# Side-chain changes in a nanobody against a Bacillaceae cupin

Target, a cupin domain-containing protein from Bacillaceae: MTIKKAEESQTFNDARFTKNILFKEEGTTAFILNFLPGQTLPPHPHPGAHVYLFVMEGSGICTIDNEKHDISAKDVIHCEDKQILSVENNGHAPLSIYVVLAKKS

Starting binder, a nanobody (VHH) of 114 residues: QVQLQESGGGLVQAGGSLRLSCAASGSIPSDDPMGWYRQAPGKQREFVAISFGTKTIYAGSVKGRFTISRDNAKNTVYLQMNSLEPEDTAVYYCNVMKDDVFYWGQGTQVTVSA

Structure prediction before any mutation:
Amino acid sequence: MTIKKAEESQTFNDARFTKNILFKEEGTTAFILNFLPGQTLPPHPHPGAHVYLFVMEGSGICTIDNEKHDISAKDVIHCEDKQILSVENNGHAPLSIYVVLAKKS
Amino acid sequence: QVQLQESGGGLVQAGGSLRLSCAASGSIPSDDPMGWYRQAPGKQREFVAISFGTKTIYAGSVKGRFTISRDNAKNTVYLQMNSLEPEDTAVYYCNVMKDDVFYWGQGTQVTVSA
């Protein structure tokens, strides 16, 4: 059993979003993405893995296959491996998202 | 660590064509995404095209005019840009996503004159 305090992994960089890995196991990786206002996660797929996102704090726009969705704290999102995912913090406050990548069997 | 070298940028008149190339250091598995992004002055870097496995994805503004292709034996990705418009003027960046890390080239300038 390992317990980590998520706030310690909510670190930010003025130049680009941050990715802080919490757990890395065979077949799964869990991490926190952190965005200052105006920062983005570029559109990209996750080949061979399901992507599960939980918005911890803040709000923004999540785009999956060119469809834009407003997201905010407590939203839970699933992205298929072949879908193109991007995230933008279009607000005025920090955005943090907990993410799990789960390899497909 | 991946090093990326873009080439093929330049000055071209509207309606013209350019072909960009980007060579990666070392082997890039075909399922690892390689792609192109661009940044115009005063704007955020935007997605242009990406290739992974047998799939290609284009930004709506370039679909039908630009074609991404990939030579996995040479670890090289190409962007054929046809019917260029002044709005396509930007620095074009090559990208590889490997092990959930984004690697970027230095960029190549494309300038489309009216």

The target site consists mostly of loops. A proline-rich stretch supplies P42, P43, H44, P45 and P47, a polar patch supplies T63, D65 and N66, and another loop supplies D81, K82, Q83 and I84. Target A15 and K103 complete the site. Residues are numbered sequentially along each chain, without an antibody scheme.

All structures and binding outcomes here are computed predictions, and none is measured. Each variant is built on the running best, initially the starting binder, which has no reliable predicted position on the target.

## The binder's loops and the proline-rich stretch

P33F, in CDR1, is predicted to leave the binder holding the target about as tightly as before. Neither proline nor phenylalanine gives a dependable complex, so there are no contacts to compare. The starting binder remains the running best.

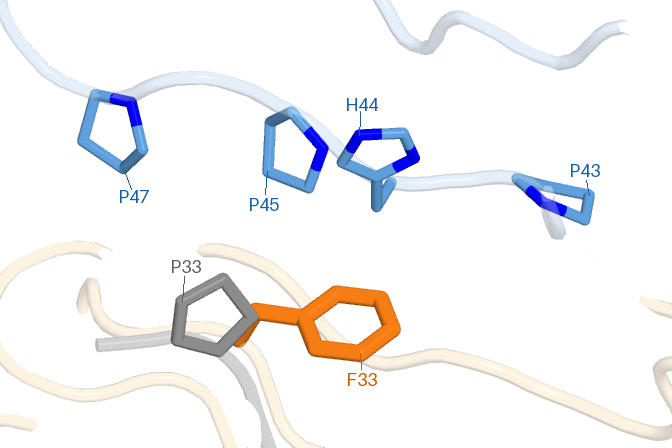
Binder change P33F beside target P43, H44, P45 and P47, with the old side chain gray, the new one orange and target residues blue. Dashes in these pictures mark polar contacts in a single prediction; the text goes by what most predictions agree on, which may be fewer bonds.

The binder is altered by P33A, I57Q in CDR2, and M97R and F102Y in CDR3. Its predicted grip tightens greatly, and all four changes are carried forward. A defined complex emerges: A33 rests on target P45, and Q57 lies against target P43 and N66. R97 grazes target H44, P45 and H46, while Y102 brushes target H44. A small methyl group may suit the proline-rich surface, but this variant cannot apportion the credit.

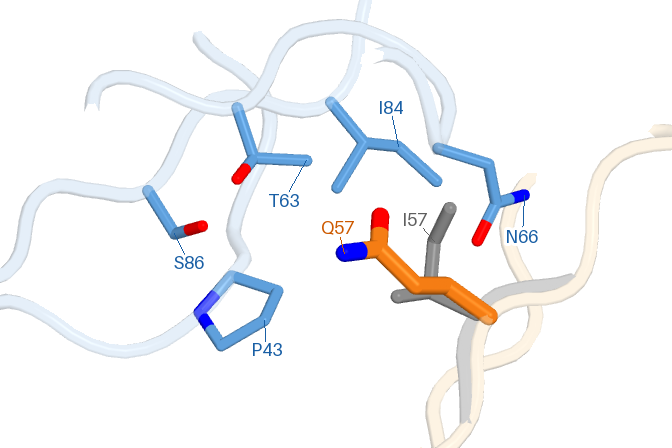
I57Q near target P43, N66 and I84, with the old binder superposed on the new pose.

Incorporating A33L, F52M, Q57H and Y58P is expected to reduce affinity sharply. In the running best, binder F52 in CDR2 sits against target P45, P47, K82 and I84, and Y58 lightly touches target N66. Methionine gives up a flat ring well suited to proline surfaces, while leucine may crowd target P45. The variant has no reliable placement and is dropped.

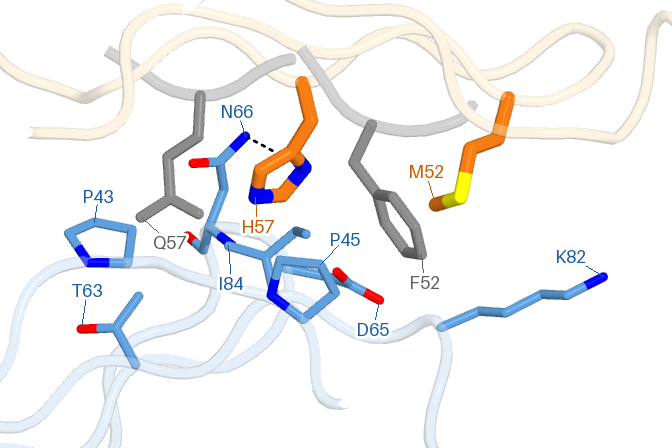
Q57H and F52M among target P43, P45, N66, K82 and I84.

The variant with D31N, F52W, K55R and R97T is predicted to bind much more weakly than the running best. Binder K55, in CDR2, ordinarily forms a salt bridge with target D65 and a hydrogen bond to the backbone of target K82, whereas D31 and R97 only skim the proline-rich stretch. The defined complex is lost although aromatic character at 52 and positive charge at 55 are preserved, suggesting that shape may matter too.

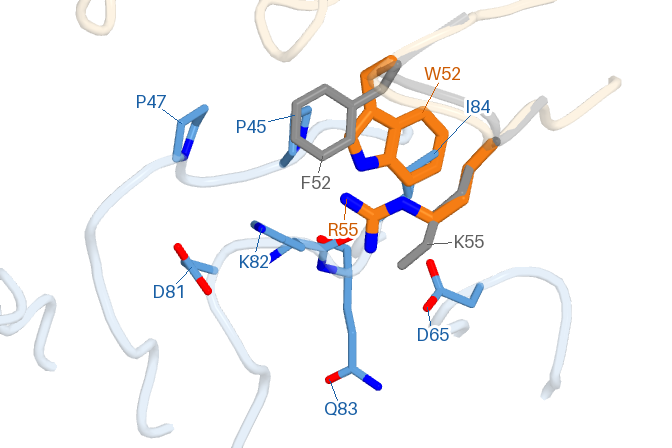
F52W and K55R, superposed on the earlier pose, near target P45, P47, D65 and K82.

Together, A33Y, F52L, Y58G and D100E probably leave the binder far less tightly bound, with no settled position in the prediction. Tyrosine adds bulk where alanine meets target P45, and leucine removes the ring that shares that proline. Either could explain the loss. Binder Y58 has only a marginal contact to lose, and D100 in CDR3 has no persistent one.

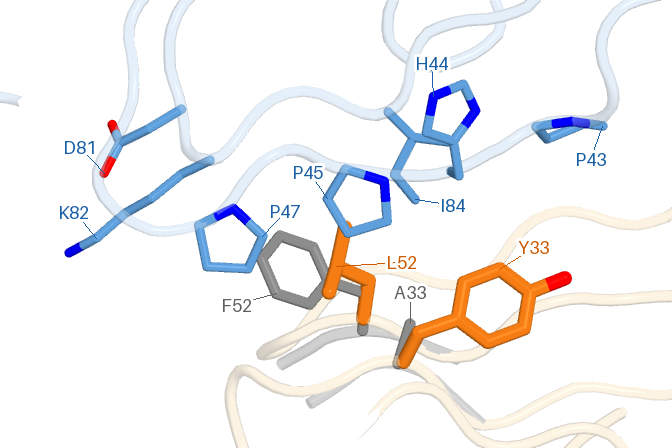
F52L and A33Y, superposed on the earlier pose, near target P45, P47, K82 and I84.

With P29S in CDR1 and the reversions Q57I, R97M and Y102F, the modelled grip loosens. Binder position 29 stays clear of the target. I57 meets target N66 and I84 instead of P43 and N66, and the backbone of binder T56 loses its hydrogen bond to target N66. Closer packing of M97 and F102 against target H44 does not compensate. Though discarded, this variant keeps a defined complex while differing from the start only by P29S and P33A, which hints that A33 helps to seat the binder.

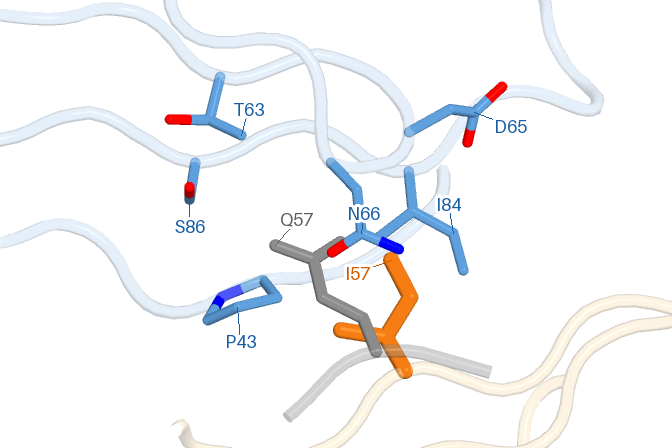
Q57I beside target P43, T63, N66 and I84.

Introducing I50F, F52D, K55L and R97K is predicted to cut affinity steeply, leaving no dependable complex. Binder I50, in CDR2, normally lies against target P43 and I84, where phenylalanine needs more room. Aspartate at 52 brings charge to a largely nonpolar surface, and leucine at 55 cannot form a salt bridge with target D65. Any of these could be responsible.

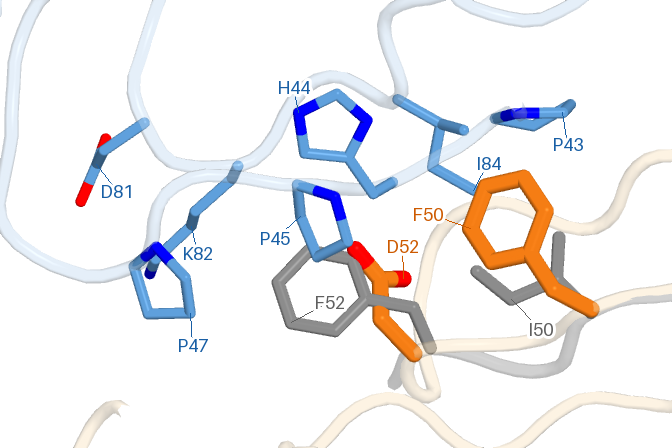
F52D and I50F, superposed on the earlier pose, near target P43, P45, P47 and I84.

The D31L, A33I, I50V and F52I variant is expected to bind far more weakly than the running best. Every new side chain is hydrophobic, yet the binder can no longer be placed reliably. The surface facing target P43, P45, P47 and I84 is reshaped throughout, so nonpolar character alone appears insufficient.

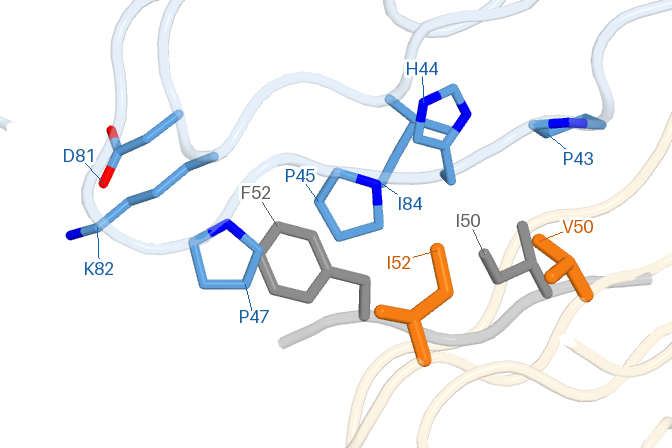
F52I and I50V beside target P43, P45, P47 and I84.

## CDR1, CDR2 and the target's charged residues

P29T is predicted to leave the binder holding the target more tightly, and this variant becomes the running best. Neither proline nor threonine makes a lasting target contact, but nearby binder D31, which previously grazes target P47, now forms a salt bridge with target K82. The effect seems indirect, perhaps through a shift in CDR1. Removing proline may not be enough, since the earlier variant containing P29S gains no such bridge.

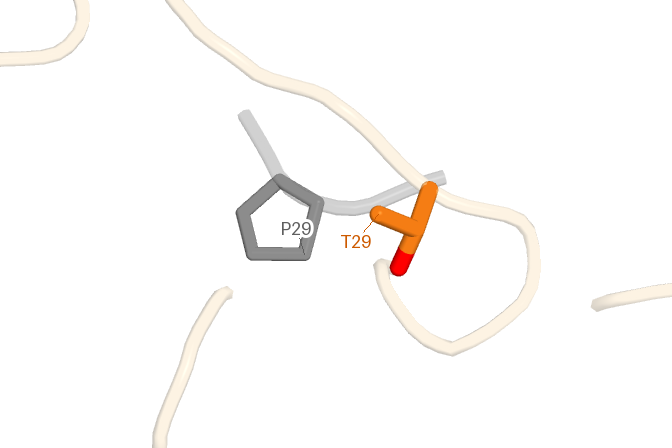
P29T in the binder, with no target residue near enough to be drawn.

The binder is next altered by D31G, F52I, R97Y and D100S, and its computed grip loosens greatly. Glycine removes the charge paired with target K82, and isoleucine replaces the ring at 52. In the running best, R97 also lies against target H44 and hydrogen-bonds to the backbone of target P45, while D100 brushes target H46. With so much disturbed and no reliable complex, no single cause can be assigned.

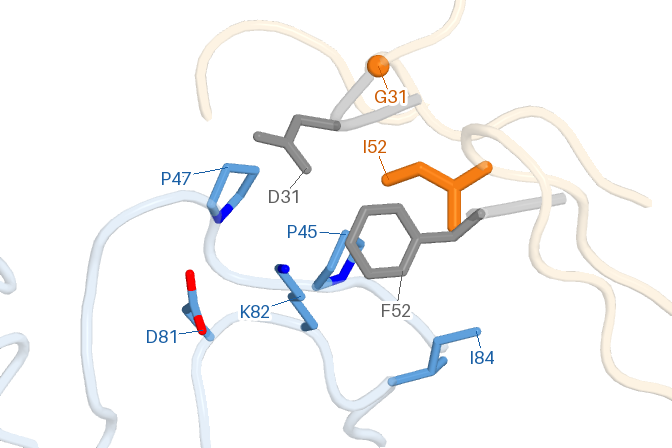
F52I and D31G near target P45, P47, K82 and I84.

Incorporating K55A alone is expected to reduce affinity severely. The lysine lies along target D65 and I84, pairs with the D65 carboxylate and donates a hydrogen bond to the backbone of target K82. Alanine has neither the reach nor the charge, and the binder loses its defined position. This isolated change points to K55 as an anchor between the two target loops.

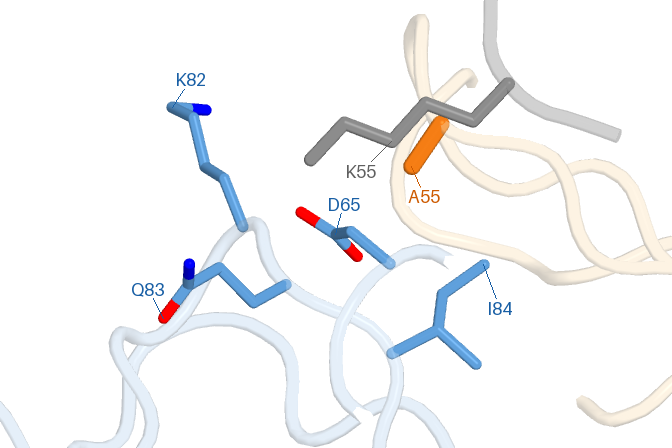
K55A beside target D65, K82, Q83 and I84.

The S30R, D32N, G53L and Y102Q variant is predicted to show stronger binding than the running best, and replaces it. In CDR2, L53 rests against target K82, where glycine makes no regular contact. Binder positions 30 and 32 remain off the target, and Q102 gives up a faint contact with target H44. The gain comes despite the loss of the D31 salt bridge and of the hydrogen bond from R97 to target P45. Leucine covering the lysine's hydrocarbon stem is a plausible reason, although G53L is not tested alone.

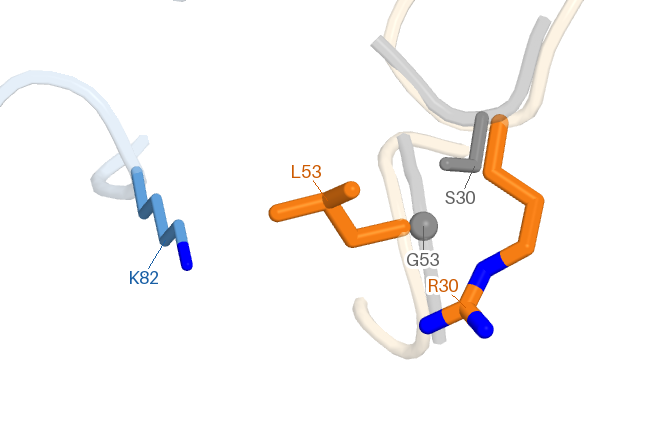
G53L and S30R with target K82.

In the prediction, D31T, I50V, F52L and Q57R leave the binder much less tightly bound and without a settled position. By this stage binder I50 contacts target P43, Q57 contacts target N66 and I84, and D31 again only skims target P47. Smaller side chains at 50 and 52 may leave gaps over the prolines, while arginine adds length and charge at 57.

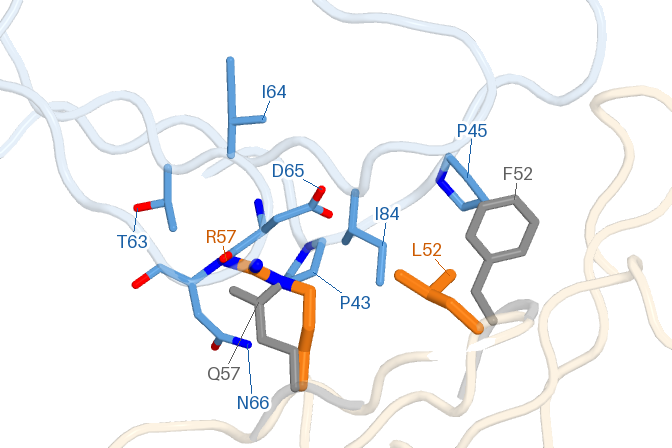
F52L and Q57R, superposed on the earlier pose, near target P43, P45, N66 and I84.

## CDR3 and target H44

When the binder takes R30S, T54D, R97Q and Q102D, its predicted grip loosens. Q97 keeps the arginine's packing against target H44 and adds a hydrogen bond to it, and D102 newly grazes the same histidine. Binder positions 30 and 54 have no lasting contact before or after. These contacts do not explain the decline. Losing two arginines and gaining two aspartates makes the binder more negative, which may contribute. The changes are not kept.

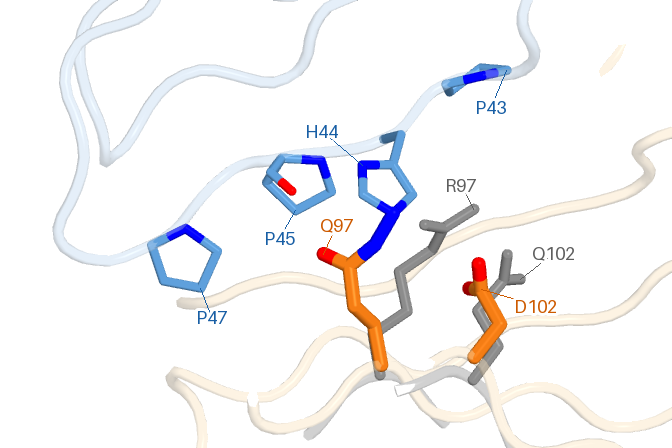
R97Q and Q102D beside target P43, H44, P45 and P47.

## CDR2 and the patch around target D65 and N66

Introducing Q57K is expected to lower affinity. Glutamine lies against target N66 and I84, whereas lysine lies against target P43 and I84 and hydrogen-bonds to target N66 and the D65 backbone. Meanwhile, the bond between the binder's T56 backbone and target N66 disappears, as it does in the variant containing Q57I. The new side-chain bonds apparently fail to make up for that backbone contact.

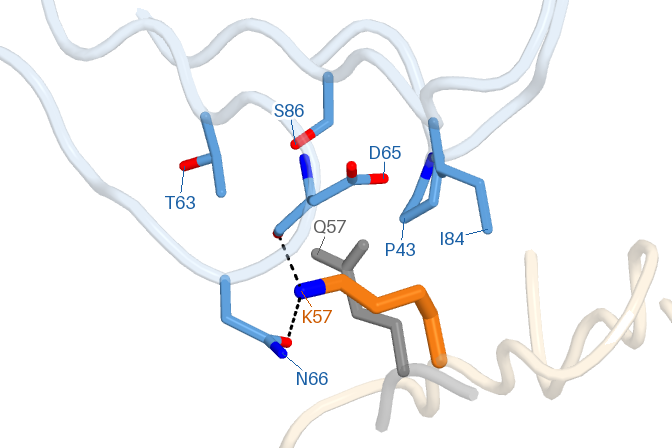
Q57K among target P43, D65, N66 and I84.

The K55R variant is predicted to bind more weakly than the running best. Arginine retains the salt bridge with target D65 and the hydrogen bond to the target K82 backbone, and it adds packing against target I84, so the contacts offer no clear explanation. The penalty is milder than with alanine. Positive charge probably supplies much of what is needed, with lysine's compact tip fitting better.

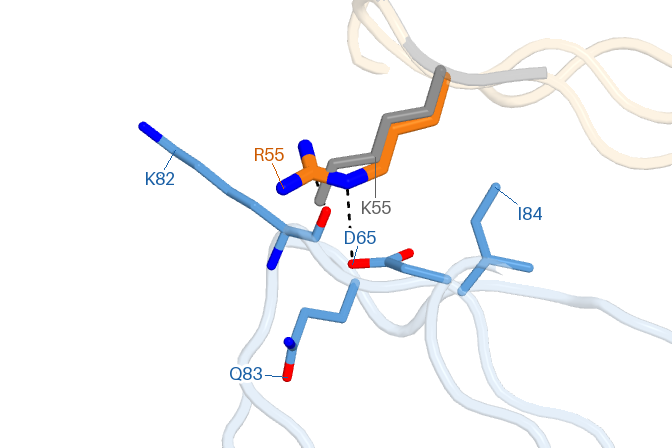
K55R beside target D65, K82, Q83 and I84.

Combined, I50K, F52D, K55R and T56Q are expected to leave the binder far less tightly bound, and no dependable complex forms. Charged groups replace the nonpolar side chains covering target P43, P45 and P47, where burying them is likely to be costly. K55R is already unfavorable alone. Binder T56 bonds to target N66 through its backbone, so the effect of changing its side chain is unclear.

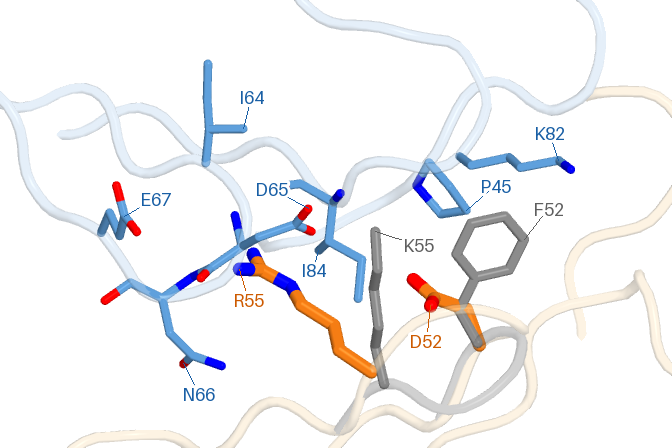
F52D and K55R, superposed on the earlier pose, near target P45, D65, N66, K82 and I84.

Altered by F52S, T56A, Q57L and R97L, the binder has a much looser modelled grip and no reliable placement. Serine is too small to span the surface that phenylalanine covers. The remaining changes remove polar side chains near target N66 and H44, and their share of the loss cannot be separated.

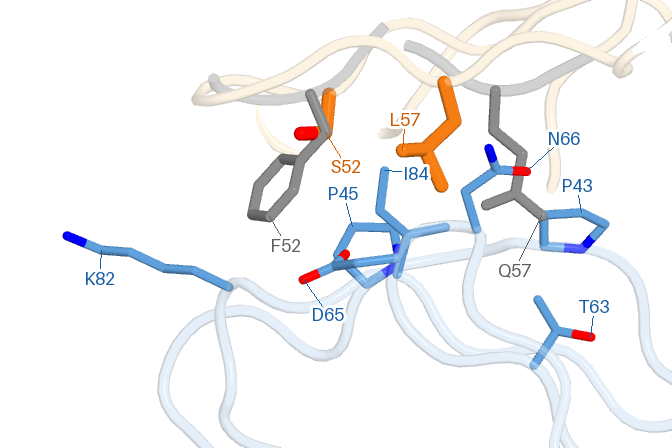
F52S and Q57L among target P43, P45, N66, K82 and I84.

Incorporating Q57W is predicted to reduce affinity greatly, so the running best stands. This change alone abolishes the defined complex. The space that glutamine occupies against target N66 and I84 probably cannot accommodate a large, rigid indole ring.

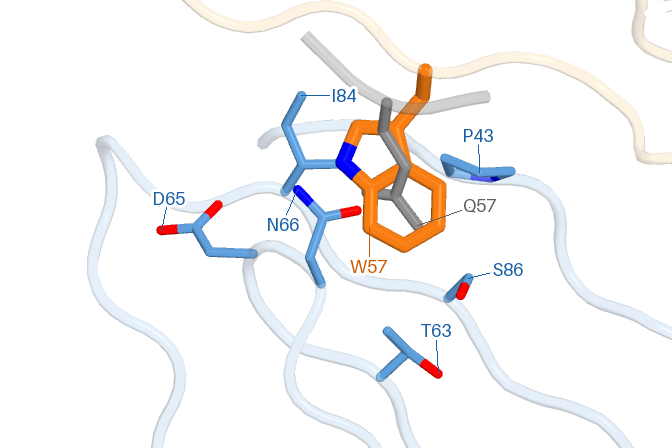
Q57W beside target P43, T63, N66 and I84.

## The whole interface

The best design overall carries P29T, S30R, D32N, P33A, G53L, I57Q, M97R and F102Q. It is predicted to bind far better than the starting nanobody, through a confidently modelled interface.

Final sequence: QVQLQESGGGLVQAGGSLRLSCAASGSITRDNAMGWYRQAPGKQREFVAISFLTKTQYAGSVKGRFTISRDNAKNTVYLQMNSLEPEDTAVYYCNVRKDDVQYWGQGTQVTVSA

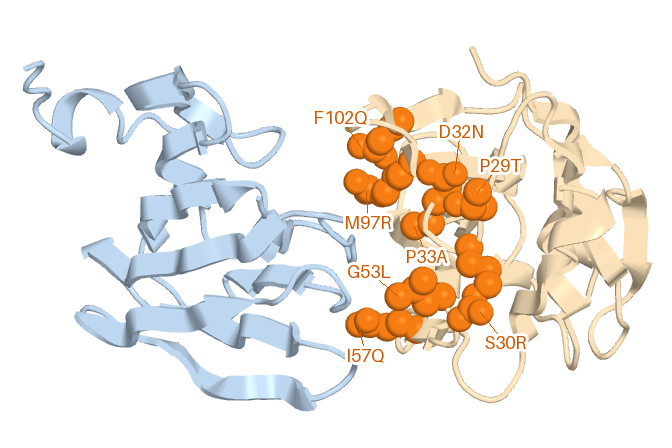
The final complex, with the target pale blue, the binder pale orange and side chains that differ from the start as orange spheres.

The predictions favor a binder that covers the target's prolines with well-fitted nonpolar side chains and makes precise polar contacts beside them. CDR2 carries most of this interface. The clearest preferences, each supported by single changes, are lysine at 55, reaching target D65 and the K82 backbone, and neutral, polar glutamine at 57, compatible with the bond from the binder's T56 backbone to target N66. Phenylalanine at 52 spans target P45, P47, K82 and I84. Every variant replacing it fares far worse, although each also carries other changes.

Around this core, the favored design places small A33 on target P45, I50 on target P43, L53 on target K82 and R97 on target H44, with none of these choices tested in isolation. The binder's framework also takes part: Y37 meets target P42, F47 meets target P42 and P43, and Q44 hydrogen-bonds to the backbone of target A15. Threonine at binder position 29 helps without a steady contact of its own.

The predictions argue against shortening or enlarging K55 and against a bulky ring or positive charge at 57. Less directly, they disfavor replacing F52, enlarging A33 and placing charges at 50 or 52. Extra hydrogen bonds alone are a poor guide, since variants that add them can still lose predicted affinity.